# Mutational notes on a minibinder for low molecular weight phosphotyrosine protein phosphatase

The target was a bacterial low molecular weight phosphotyrosine protein phosphatase.

Target sequence: MSVSPPTDVLFVCTGNICRSPLAEALLKDYVEKQGLGDRFRISSAGTFALNGNPATRQGQRAARRWGLDLSSHRAREVSRSIMAASDFVLGMTRRHCFELVAQFPEFENRIYLALLFPRRLSREDAEGIDVPDPIGQSERYYTQVLEMMSPALPRILKGLLNEEDR

Starting minibinder sequence: GSRELFEELLRRARREGIISRRFVDRLLELFDPSNVEVPEEYLEKAARHVERISRVEERRARRLGYTEDEFEESIVDYFKEIFERFRA

Co-folded model of the target and the binder:
């Protein structure tokens, strides 16, 4: 029986040094613990990233307290090739999603707000749940990112598995 | 320095009609580059990004709820990340 290729999931924030690396690490850890690590290829990028930048020190410390390791993370800027390689693109905020659609309109159907996934973002979502930017803040604000994302992981995974069947 | 470059990039965007004078003044009030050493290439990359998102087709922007306020806040968030990243 052949093995299906993994589903590519991309998290996107602005700089790819704060929010999206944390979300990437969280979902990776979660799917591994579910025995599903081979089903997914999870990565992140930024709408404006300086390639090669590490995750912030505060983010790395917050991640370590949660058993996650960001020490090897290196930022990258989103590109048409990265978008084309992604089956699902999860923006950390509504504005990230709008910017991605503006730059890559051909991939609009792959772009979702992470905390609404698998529901599609629409004009009527004036108060969608955005993941706030912890940059410039203490480690506690990075922990808030983890606390917001962590409860959504079961819904995100369930949505990824359901969309896979389509 | 970084201040002179930041101010020049904002004046250019204003001259090209990308952002209003009022918004330039807001950005200069919110962000003081004298406290940061932002690489020139990074500020120029930020300016190109502002140009890219300003070209969003008006009909598409309205369909997605992308307003002038959303555009301006997107730019504010963008420079916020830049300046906080390089804050000493």
């Amino acid at each position: 029986m052949s093995v299906s290729p993994p589903t590519d999931v991309l998290f996107v924030c602005t700089g790819n040094i704060c929010r999206s690396p944390l979300a990437e690490a969280l979902l990776k850890d979660y799917v591994e613990k579910q025995g599903l690590g081979d089903r997914f290829r999870i990565s992140s990028a930024g709408t404006f990233a300086l390639n090669g930048n590490p995750a912030t020190r505060q983010g790395q410390r917050a991640a370590r307290r949660w058993g996650l390791d960001l020490s090897s993370h290196r930022a990258r800027e989103v590109s048409r090739s990265i978008m084309a390689a992604s089956d699902f693109v999860l923006g950390m905020t509504r504005r990230h999603c709008f910017e991605l659609v503006a730059q890559f309109p051909e991939f609009e159907n792959r772009i979702y707000l992470a905390l609404l996934f698998p529901r599609r973002l629409s004009r009527e979502d004036a108060e969608g749940i955005d993941v706030p930017d912890p940059i410039g803040q203490s480690e506690r604000y990075y922990t808030q990112v983890l606390e917001m994302m962590s409860p959504a992981l079961p819904r995100i995974l369930k949505g990824l598995l359901n969309e896979e069947d389509r | 320095g970084s201040r002179e470059l930041f101010e020049e990039l904002l004046r250019r965007a204003r001259r090209e009609g990308i952002i209003s004078r009022r918004f330039v003044d807001r950005l200069l009030e919110l962000f003081d580059p004298s406290n940061v050493e932002v690489p020139e290439e990074y500020l120029e990359k930020a300016a190109r990004h502002v140009e890219r998102i300003s070209r969003v087709e008006e009909r598409r922007a309205r369909r997605l709820g992308y307003t002038e306020d959303e555009f301006e806040e997107s730019i504010v968030d963008y420079f916020k990340e830049i300046f906080e990243r390089f804050r000493a």

Structures and binding outcomes alike were computed by structure prediction; none was measured.

## Candidate 1: tyrosine 66 to histidine

This mutation changed a loop residue of the binder, Tyr66, and was predicted to be harmful. In the starting design, Tyr66 packed against target Phe98. With His66, the model no longer settled on a reliable placement, so no replacement contact could be read. Histidine is smaller and more polar than tyrosine, which probably made it a poorer partner for a phenylalanine. The starting design remained the current lead.

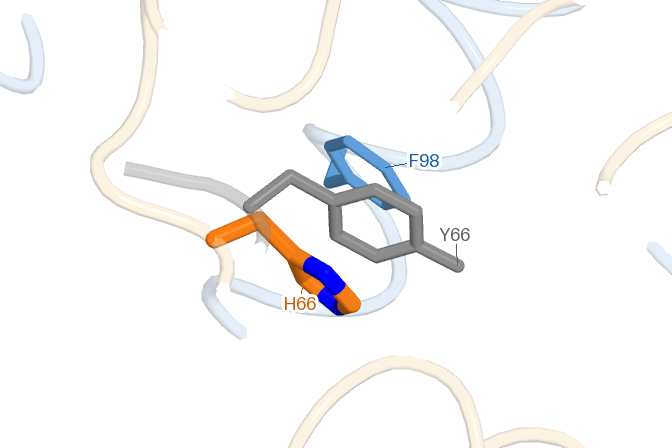
Close-up of tyrosine 66 to histidine, with the old side chain in gray, the new one in orange and target Phe98 in blue. Only one of the repeated predictions is pictured each time, with dashes for its possible hydrogen bonds; only those that persist from model to model count as bonds in the text.

## Candidate 2: arginine 63 to isoleucine, arginine 85 to leucine

The two mutations, in binder helices 4 and 5, were together predicted to bind better. Arg63 gave up a salt bridge with target Glu108, and Ile63 only grazed target Arg123. Arg85 had touched its surroundings lightly, whereas Leu85 packed on target Gly15, Ile17 and Phe48. Exchanging a charged side chain for a greasy one plausibly suited that nonpolar patch, though the pair was not separated. Both mutations were carried forward.

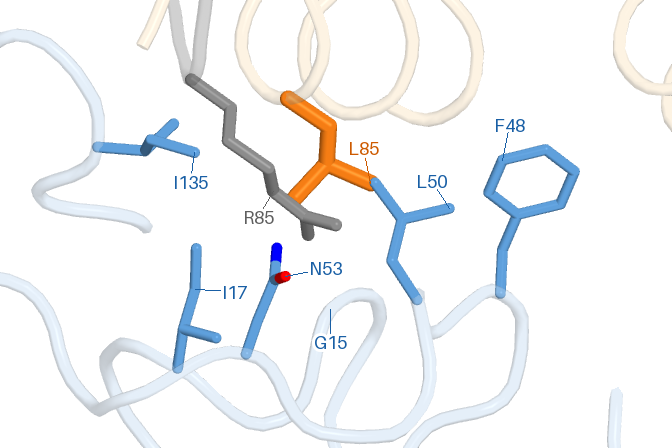
Close-up of arginine 85 to leucine, with target Gly15, Ile17, Phe48, Leu50, Asn53 and Ile135.

## Candidate 3: tyrosine 66 to methionine, aspartate 77 to isoleucine, glutamate 84 to arginine

With one loop mutation and two in helix 5, this candidate was less likely to bind, by the model. Met66 lost the packing on target Phe98 and made only slight contact with target Arg123. Ile77 still packed on target Arg95, as Asp77 had. Arg84 kept its contact with target Ile135 and added a salt bridge with target Asp133. That new bridge evidently did not compensate; losing the aromatic ring at 66 may have contributed, but the three effects cannot be divided. The current lead was unchanged.

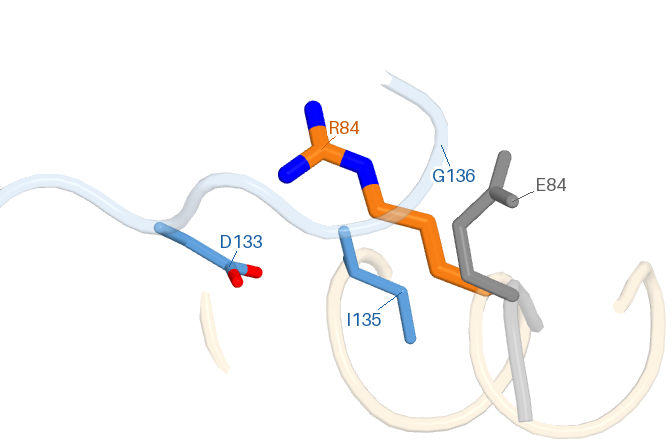
Close-up of glutamate 84 to arginine, with target Asp133, Ile135 and Gly136.

## Candidate 4: histidine 49 to isoleucine

Computed binding went down with this single mutation in helix 3. His49 had packed against target Glu99, and the model gave no dependable position for Ile49. Isoleucine is nonpolar and cannot offer the polar character of histidine beside an acidic residue, a likely reason for the loss. Histidine 49 was retained.

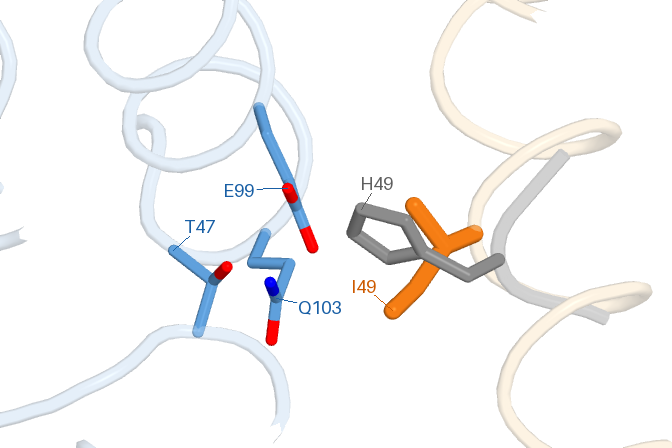
Close-up of histidine 49 to isoleucine, with target Thr47, Glu99 and Gln103.

## Candidate 5: isoleucine 53 to leucine, alanine 61 to glutamate

This pair, in helices 3 and 4, was predicted to bind worse. Ile53 had lightly touched target Glu99 and Ala102, while Ala61 had no lasting contact with the target. Neither new side chain could be placed with confidence. The old contacts were too slight to explain the result, and nothing shows which mutation mattered more. Neither was kept.

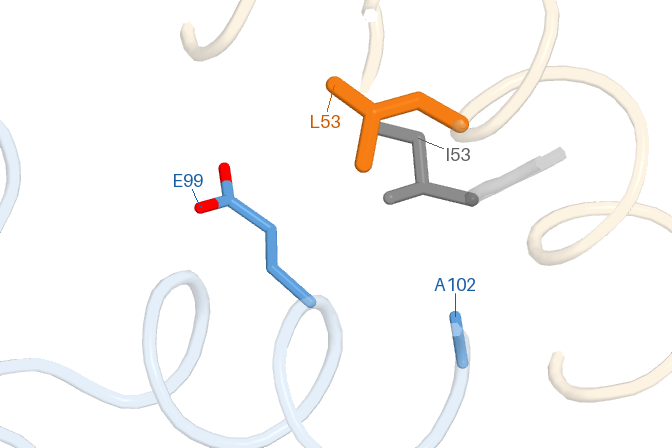
Close-up of isoleucine 53 to leucine, with target Glu99 and Ala102.

## Candidate 6: glutamate 81 to lysine, isoleucine 82 to lysine, leucine 85 to isoleucine

These three helix 5 mutations were predicted to be strongly harmful. Glu81 had hydrogen-bonded to target Thr14 and formed a salt bridge with target Arg19, despite lying near the like-charged target Asp133. Ile82 and Leu85 had both packed on target Phe48. No trustworthy arrangement survived the changes. Lysine 81 would set positive charge against Arg19, and lysine 82 would put charge where a nonpolar side chain had been; either could have hurt, but the shares are unknown. The current lead stood.

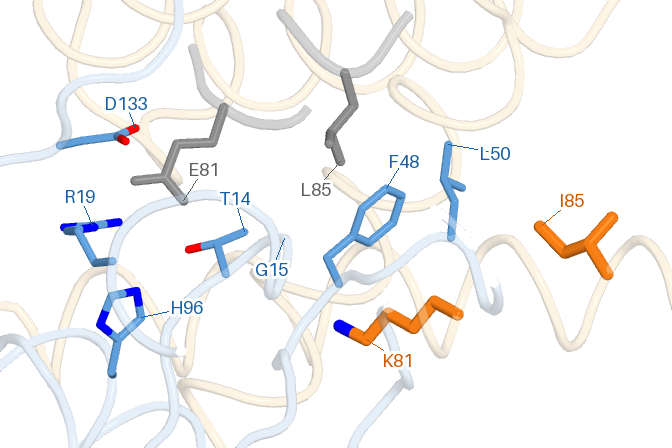
Close-up of glutamate 81 to lysine and leucine 85 to isoleucine, laid onto the earlier design's pose, with target Thr14, Gly15, Arg19, Phe48, Leu50, His96 and Asp133.

## Candidate 7: tyrosine 42 to isoleucine, glutamate 73 to valine, tyrosine 78 to tryptophan

Combining one helix 3 mutation with two in helix 5 sent computed binding down sharply. Tyr42 had packed on target Phe48 and Leu50, and Tyr78 on Phe48 as well; Glu73 had no steady partner. The model could not place the changed interface reliably. Two residues facing Phe48 changed size at once, one smaller and one larger, which may have upset the fit, though no single mutation can be blamed. All three were dropped.

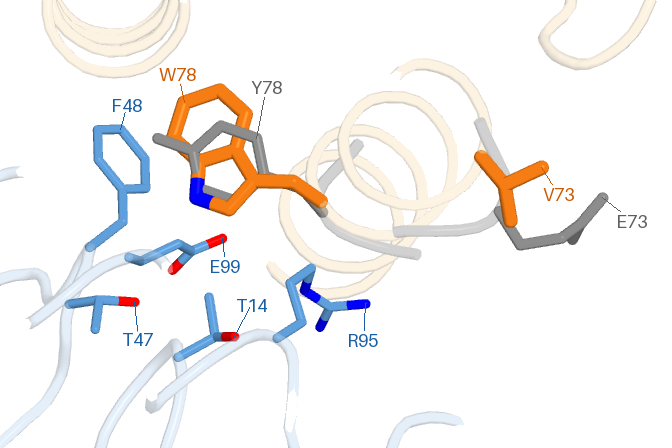
Close-up of tyrosine 78 to tryptophan and glutamate 73 to valine, with target Thr14, Thr47, Phe48, Arg95 and Glu99.

## Candidate 8: arginine 59 to proline, tyrosine 78 to phenylalanine, isoleucine 82 to valine

One mutation in helix 4 and two in helix 5 were together predicted to be helpful. Arg59 had only brushed target Glu108, and Pro59 had no steady contact. Phe78 and Val82 both kept their predecessors' packing on target Phe48. Elsewhere, binder Ala46 packed on Phe48 and His49 hydrogen-bonded to target Glu99, while Asp77 lost its packing on target Arg95. The conservative changes at 78 and 82 apparently preserved the nonpolar surface, but the source of the gain was not isolated. All three entered the current lead.

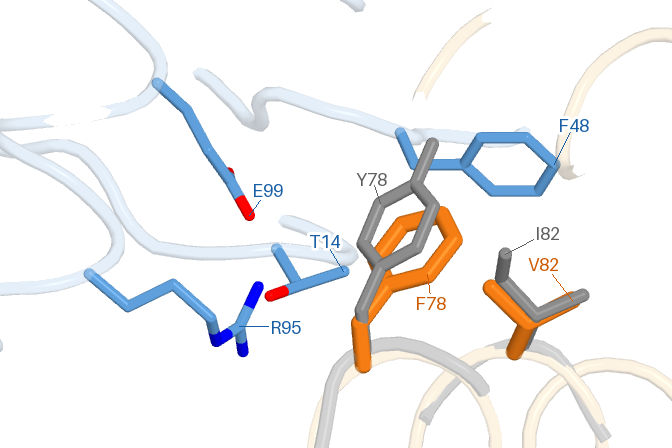
Close-up of tyrosine 78 to phenylalanine and isoleucine 82 to valine, with target Thr14, Phe48, Arg95 and Glu99.

## Candidate 9: lysine 45 to glutamine, glutamate 70 to lysine, glutamate 84 to arginine

This set, from helices 3 and 5, was less likely to bind, by the model. Gln45 still packed on target Phe48 but lost the salt bridge that Lys45 had made with target Glu77. Glu70 had grazed target Arg94; Lys70 had no steady contact. Arg84 again bridged to target Asp133 while touching Ile135. Loss of the charge pairing at 45 is a plausible contributor, but the three mutations were not tested apart. None was adopted.

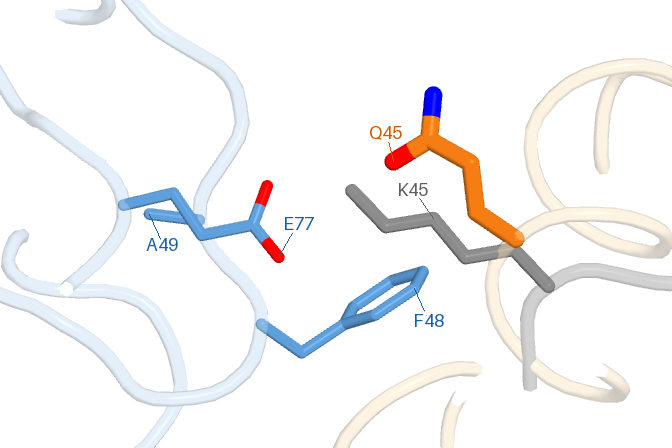
Close-up of lysine 45 to glutamine, with target Phe48, Ala49 and Glu77.

## Candidate 10: isoleucine 53 to asparagine, glycine 65 to glutamine, glutamate 81 to tyrosine

Mutations in helix 3, a loop and helix 5 were predicted to be severely harmful together. Ile53 had by now packed on target Phe98, Glu99 and Ala102. The backbone of Gly65 had hydrogen-bonded to target Arg123, and Glu81 had formed salt bridges with target Arg19 and Arg95. None of these contacts could be confirmed afterward. Polar asparagine in a partly nonpolar contact and the loss of negative charge at 81 both seem unfavorable, without proof of which dominated. The current lead persisted.

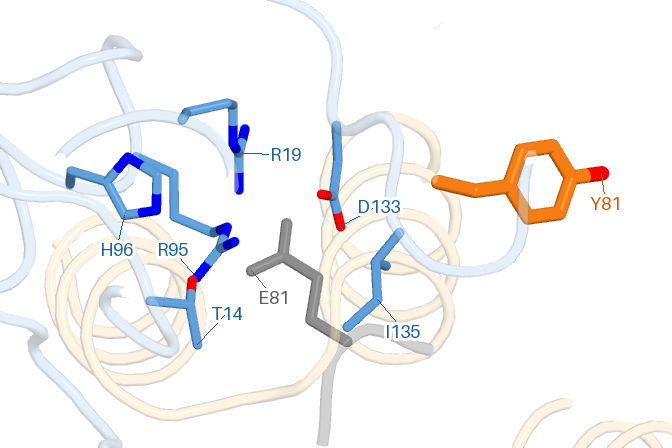
Close-up of glutamate 81 to tyrosine, laid onto the earlier design's pose, with target Thr14, Arg19, Arg95, His96, Asp133 and Ile135.

## Candidate 11: serine 74 to threonine, glutamate 84 to isoleucine

These two helix 5 mutations were predicted to bind worse. Thr74 packed on target Arg95, as Ser74 had, and also on Glu99; Ile84 kept the contact with target Ile135. Binder Glu70 and Asp77 gained salt bridges with Arg95, but Glu81 lost its own, and Val56 no longer packed on target Phe98. With contacts both won and lost, the structure gives no clear reason. Both mutations were set aside.

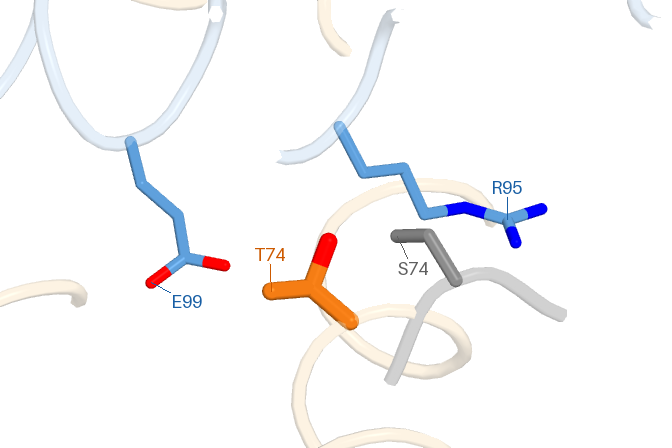
Close-up of serine 74 to threonine, with target Arg95 and Glu99.

## Candidate 12: leucine 64 to phenylalanine, tyrosine 66 to tryptophan

Enlarging these neighbors, one in helix 4 and one in a loop, made computed binding go up. Leu64 had packed on target Phe98 and Leu121; Phe64 kept both and added Arg94 and Cys97. Tyr66 had packed on Arg94 and Arg95, with a side-chain hydrogen bond to the backbone of Arg95. Trp66 gave up that bond but kept the packing and reached Phe98. Broader aromatic surfaces probably covered this patch better, although the two contributions remain joined. Both were carried forward.

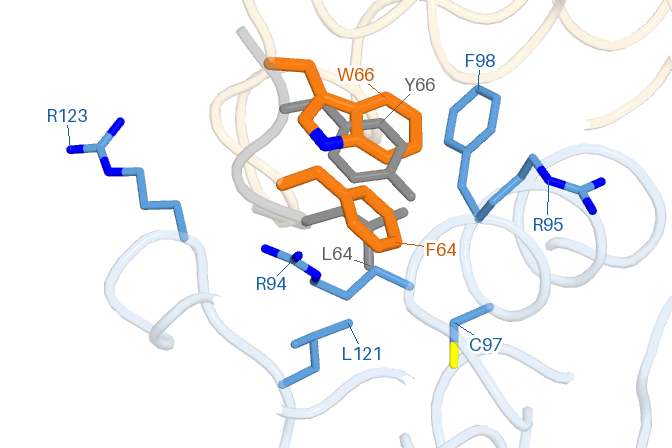
Close-up of leucine 64 to phenylalanine and tyrosine 66 to tryptophan, with target Arg94, Arg95, Cys97, Phe98, Leu121 and Arg123.

## Candidate 13: valine 56 to alanine

This lone loop mutation was predicted to be helpful. Val56 had packed on target Ala102; Ala56 packed on both Ala102 and Phe98, and binder Arg52 also gained packing on Ala102. The smaller side chain may have allowed a closer fit here. Alanine 56 joined the current lead.

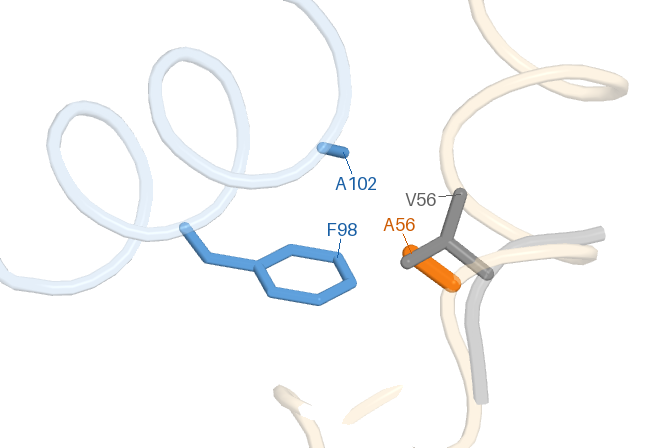
Close-up of valine 56 to alanine, with target Phe98 and Ala102.

## Candidate 14: tyrosine 42 to asparagine, histidine 49 to isoleucine

Two helix 3 mutations left the candidate far less likely to bind, by the model. Asn42 barely met target Phe48 and Leu50, where Tyr42 had packed firmly. Ile49 packed on Phe48 and Glu99 but lost histidine's hydrogen bond to Glu99. A small polar side chain in place of an aromatic one is a likely weakness, and isoleucine 49 had already been unfavorable alone. The current lead kept both original residues.

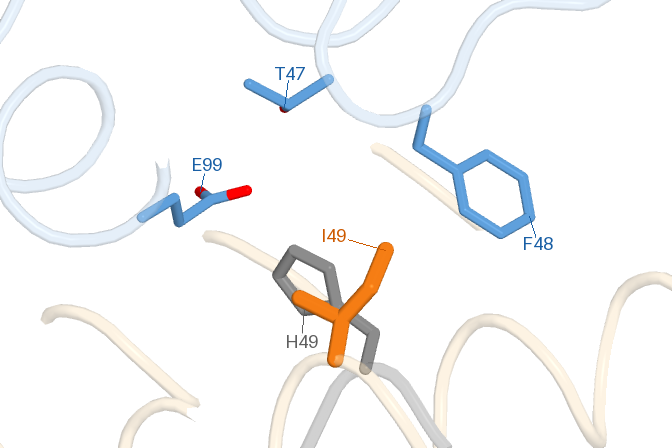
Close-up of histidine 49 to isoleucine, with target Thr47, Phe48 and Glu99.

## Candidate 15: tyrosine 42 to tryptophan, phenylalanine 78 to leucine

This pair, in helices 3 and 5, was predicted to be harmful. Trp42 held target Phe48 and Leu50 and added Ala49, while Leu78 still packed on Phe48 and Arg95. Arg52 of the binder lost its hydrogen bond to target Gln103. Leucine lacks phenylalanine's aromatic ring, a possible cost at 78, but this candidate alone could not assign the loss. Neither mutation was kept.

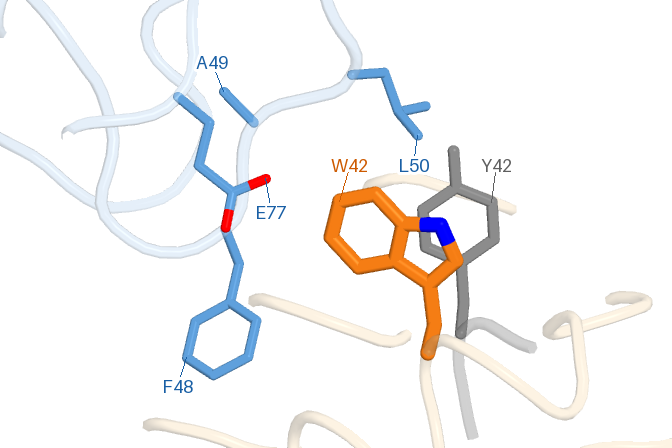
Close-up of tyrosine 42 to tryptophan, with target Phe48, Ala49, Leu50 and Glu77.

## Candidate 16: leucine 30 to alanine

Shortening this helix 2 side chain was predicted to make binding worse. Neither Leu30 nor Ala30 had a steady target contact, though binder Arg52 lost its packing on target Ala102. Direct contacts therefore do not explain the effect; the smaller side chain may have weakened packing within the binder itself. Leucine 30 stayed.

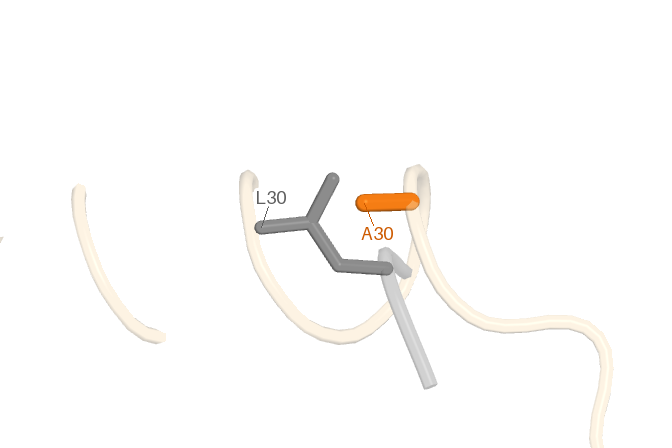
Close-up of leucine 30 to alanine, with no target residue near enough to be drawn.

## Candidate 17: aspartate 25 to arginine, lysine 80 to arginine, alanine 88 to glutamine

Spread over helix 2, helix 5 and the terminal loop, these mutations were predicted to be harmless, with computed binding essentially unchanged. Positions 25 and 80 had no steady target contact before or after. Gln88 only skimmed target Thr56 and Ile135. The backbone of binder Ala61 gained a hydrogen bond to target Arg123, without visible benefit. Such peripheral positions probably had little influence, and the current lead was left as it was.

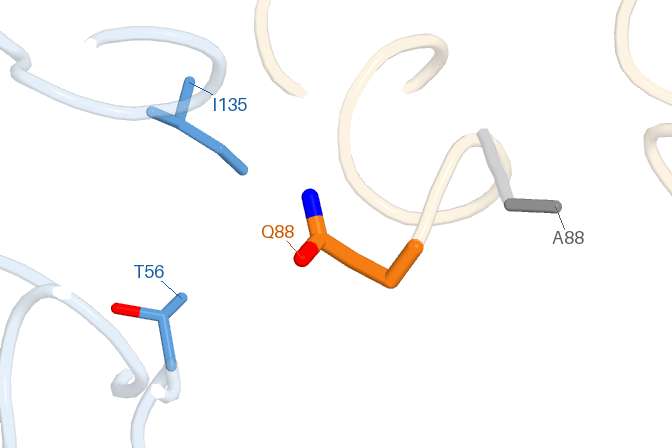
Close-up of alanine 88 to glutamine, with target Thr56 and Ile135.

## Candidate 18: phenylalanine 78 to leucine

Tested alone in helix 5, this mutation was predicted to be strongly harmful. Leu78 kept packing on target Phe48 but lost Arg95, and the whole binder shifted. Binder Glu70 gained a salt bridge with Arg95, while His49 lost its packing on Glu99 and Ile53 lost Phe98. The missing aromatic ring is the likely origin, since leucine is also nonpolar. Phenylalanine 78 was retained.

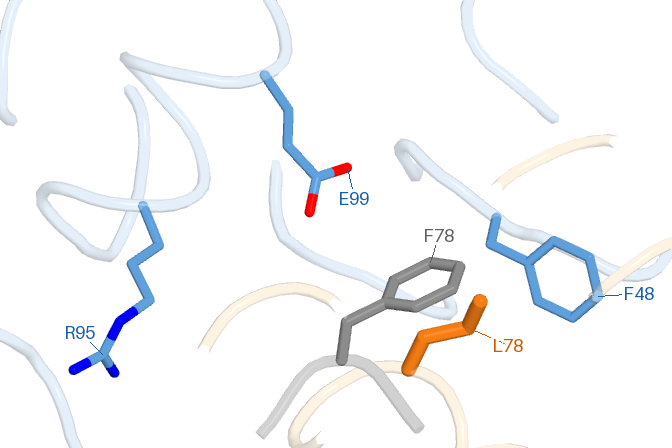
Close-up of phenylalanine 78 to leucine, with target Phe48, Arg95 and Glu99.

## The best design

The best design overall was candidate 13, predicted to bind far better than the starting minibinder. It combined arginine 63 to isoleucine, arginine 85 to leucine, arginine 59 to proline, tyrosine 78 to phenylalanine, isoleucine 82 to valine, leucine 64 to phenylalanine, tyrosine 66 to tryptophan and valine 56 to alanine.

Final minibinder sequence: GSRELFEELLRRARREGIISRRFVDRLLELFDPSNVEVPEEYLEKAARHVERISRAEEPRARIFGWTEDEFEESIVDFFKEVFELFRA

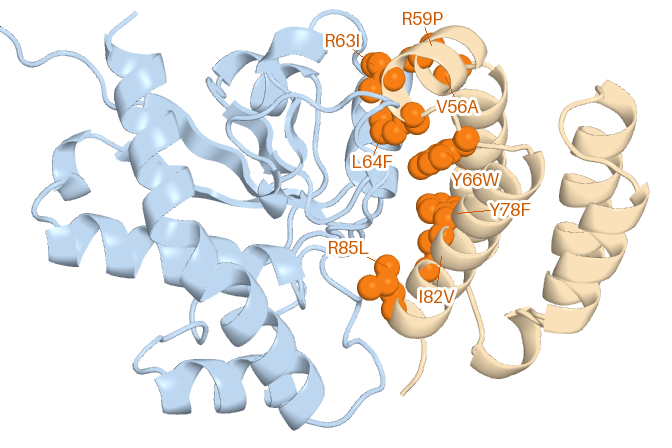
The whole final complex, with the target in pale blue, the binder in pale orange and the side chains that differ from the start as orange spheres.

## What this target wants from a binder

The predictions favored a nonpolar grip on target Phe48, made by binder positions 42, 78, 82 and 85. Tyrosine served at 42, and asparagine and isoleucine appeared only in failing combinations. Phenylalanine was favored at 78: leucine was harmful alone, and tryptophan failed in company. Valine at 82 and leucine at 85 arrived in improved sets, so their separate value is unproven.

Around target Phe98, the predictions favored phenylalanine at 64 and tryptophan at 66, tested together, with alanine at 56 supported on its own. Histidine at 66 was unfavorable alone. Isoleucine at 53 is best left in place, though its replacements were never tested singly.

Polar partners mattered too. Histidine 49 beside target Glu99 was supported by a single mutation. Keeping glutamate 81 near target Arg19 and Arg95, and lysine 45 near target Glu77, is sensible, but the evidence comes from mixed sets. A new salt bridge was no guarantee: arginine 84 reached target Asp133 in two candidates that were both predicted to bind worse.

Finally, the predictions advise against trimming leucine 30 merely because it does not touch the target, whereas positions 25, 80 and 88 tolerated their combined changes.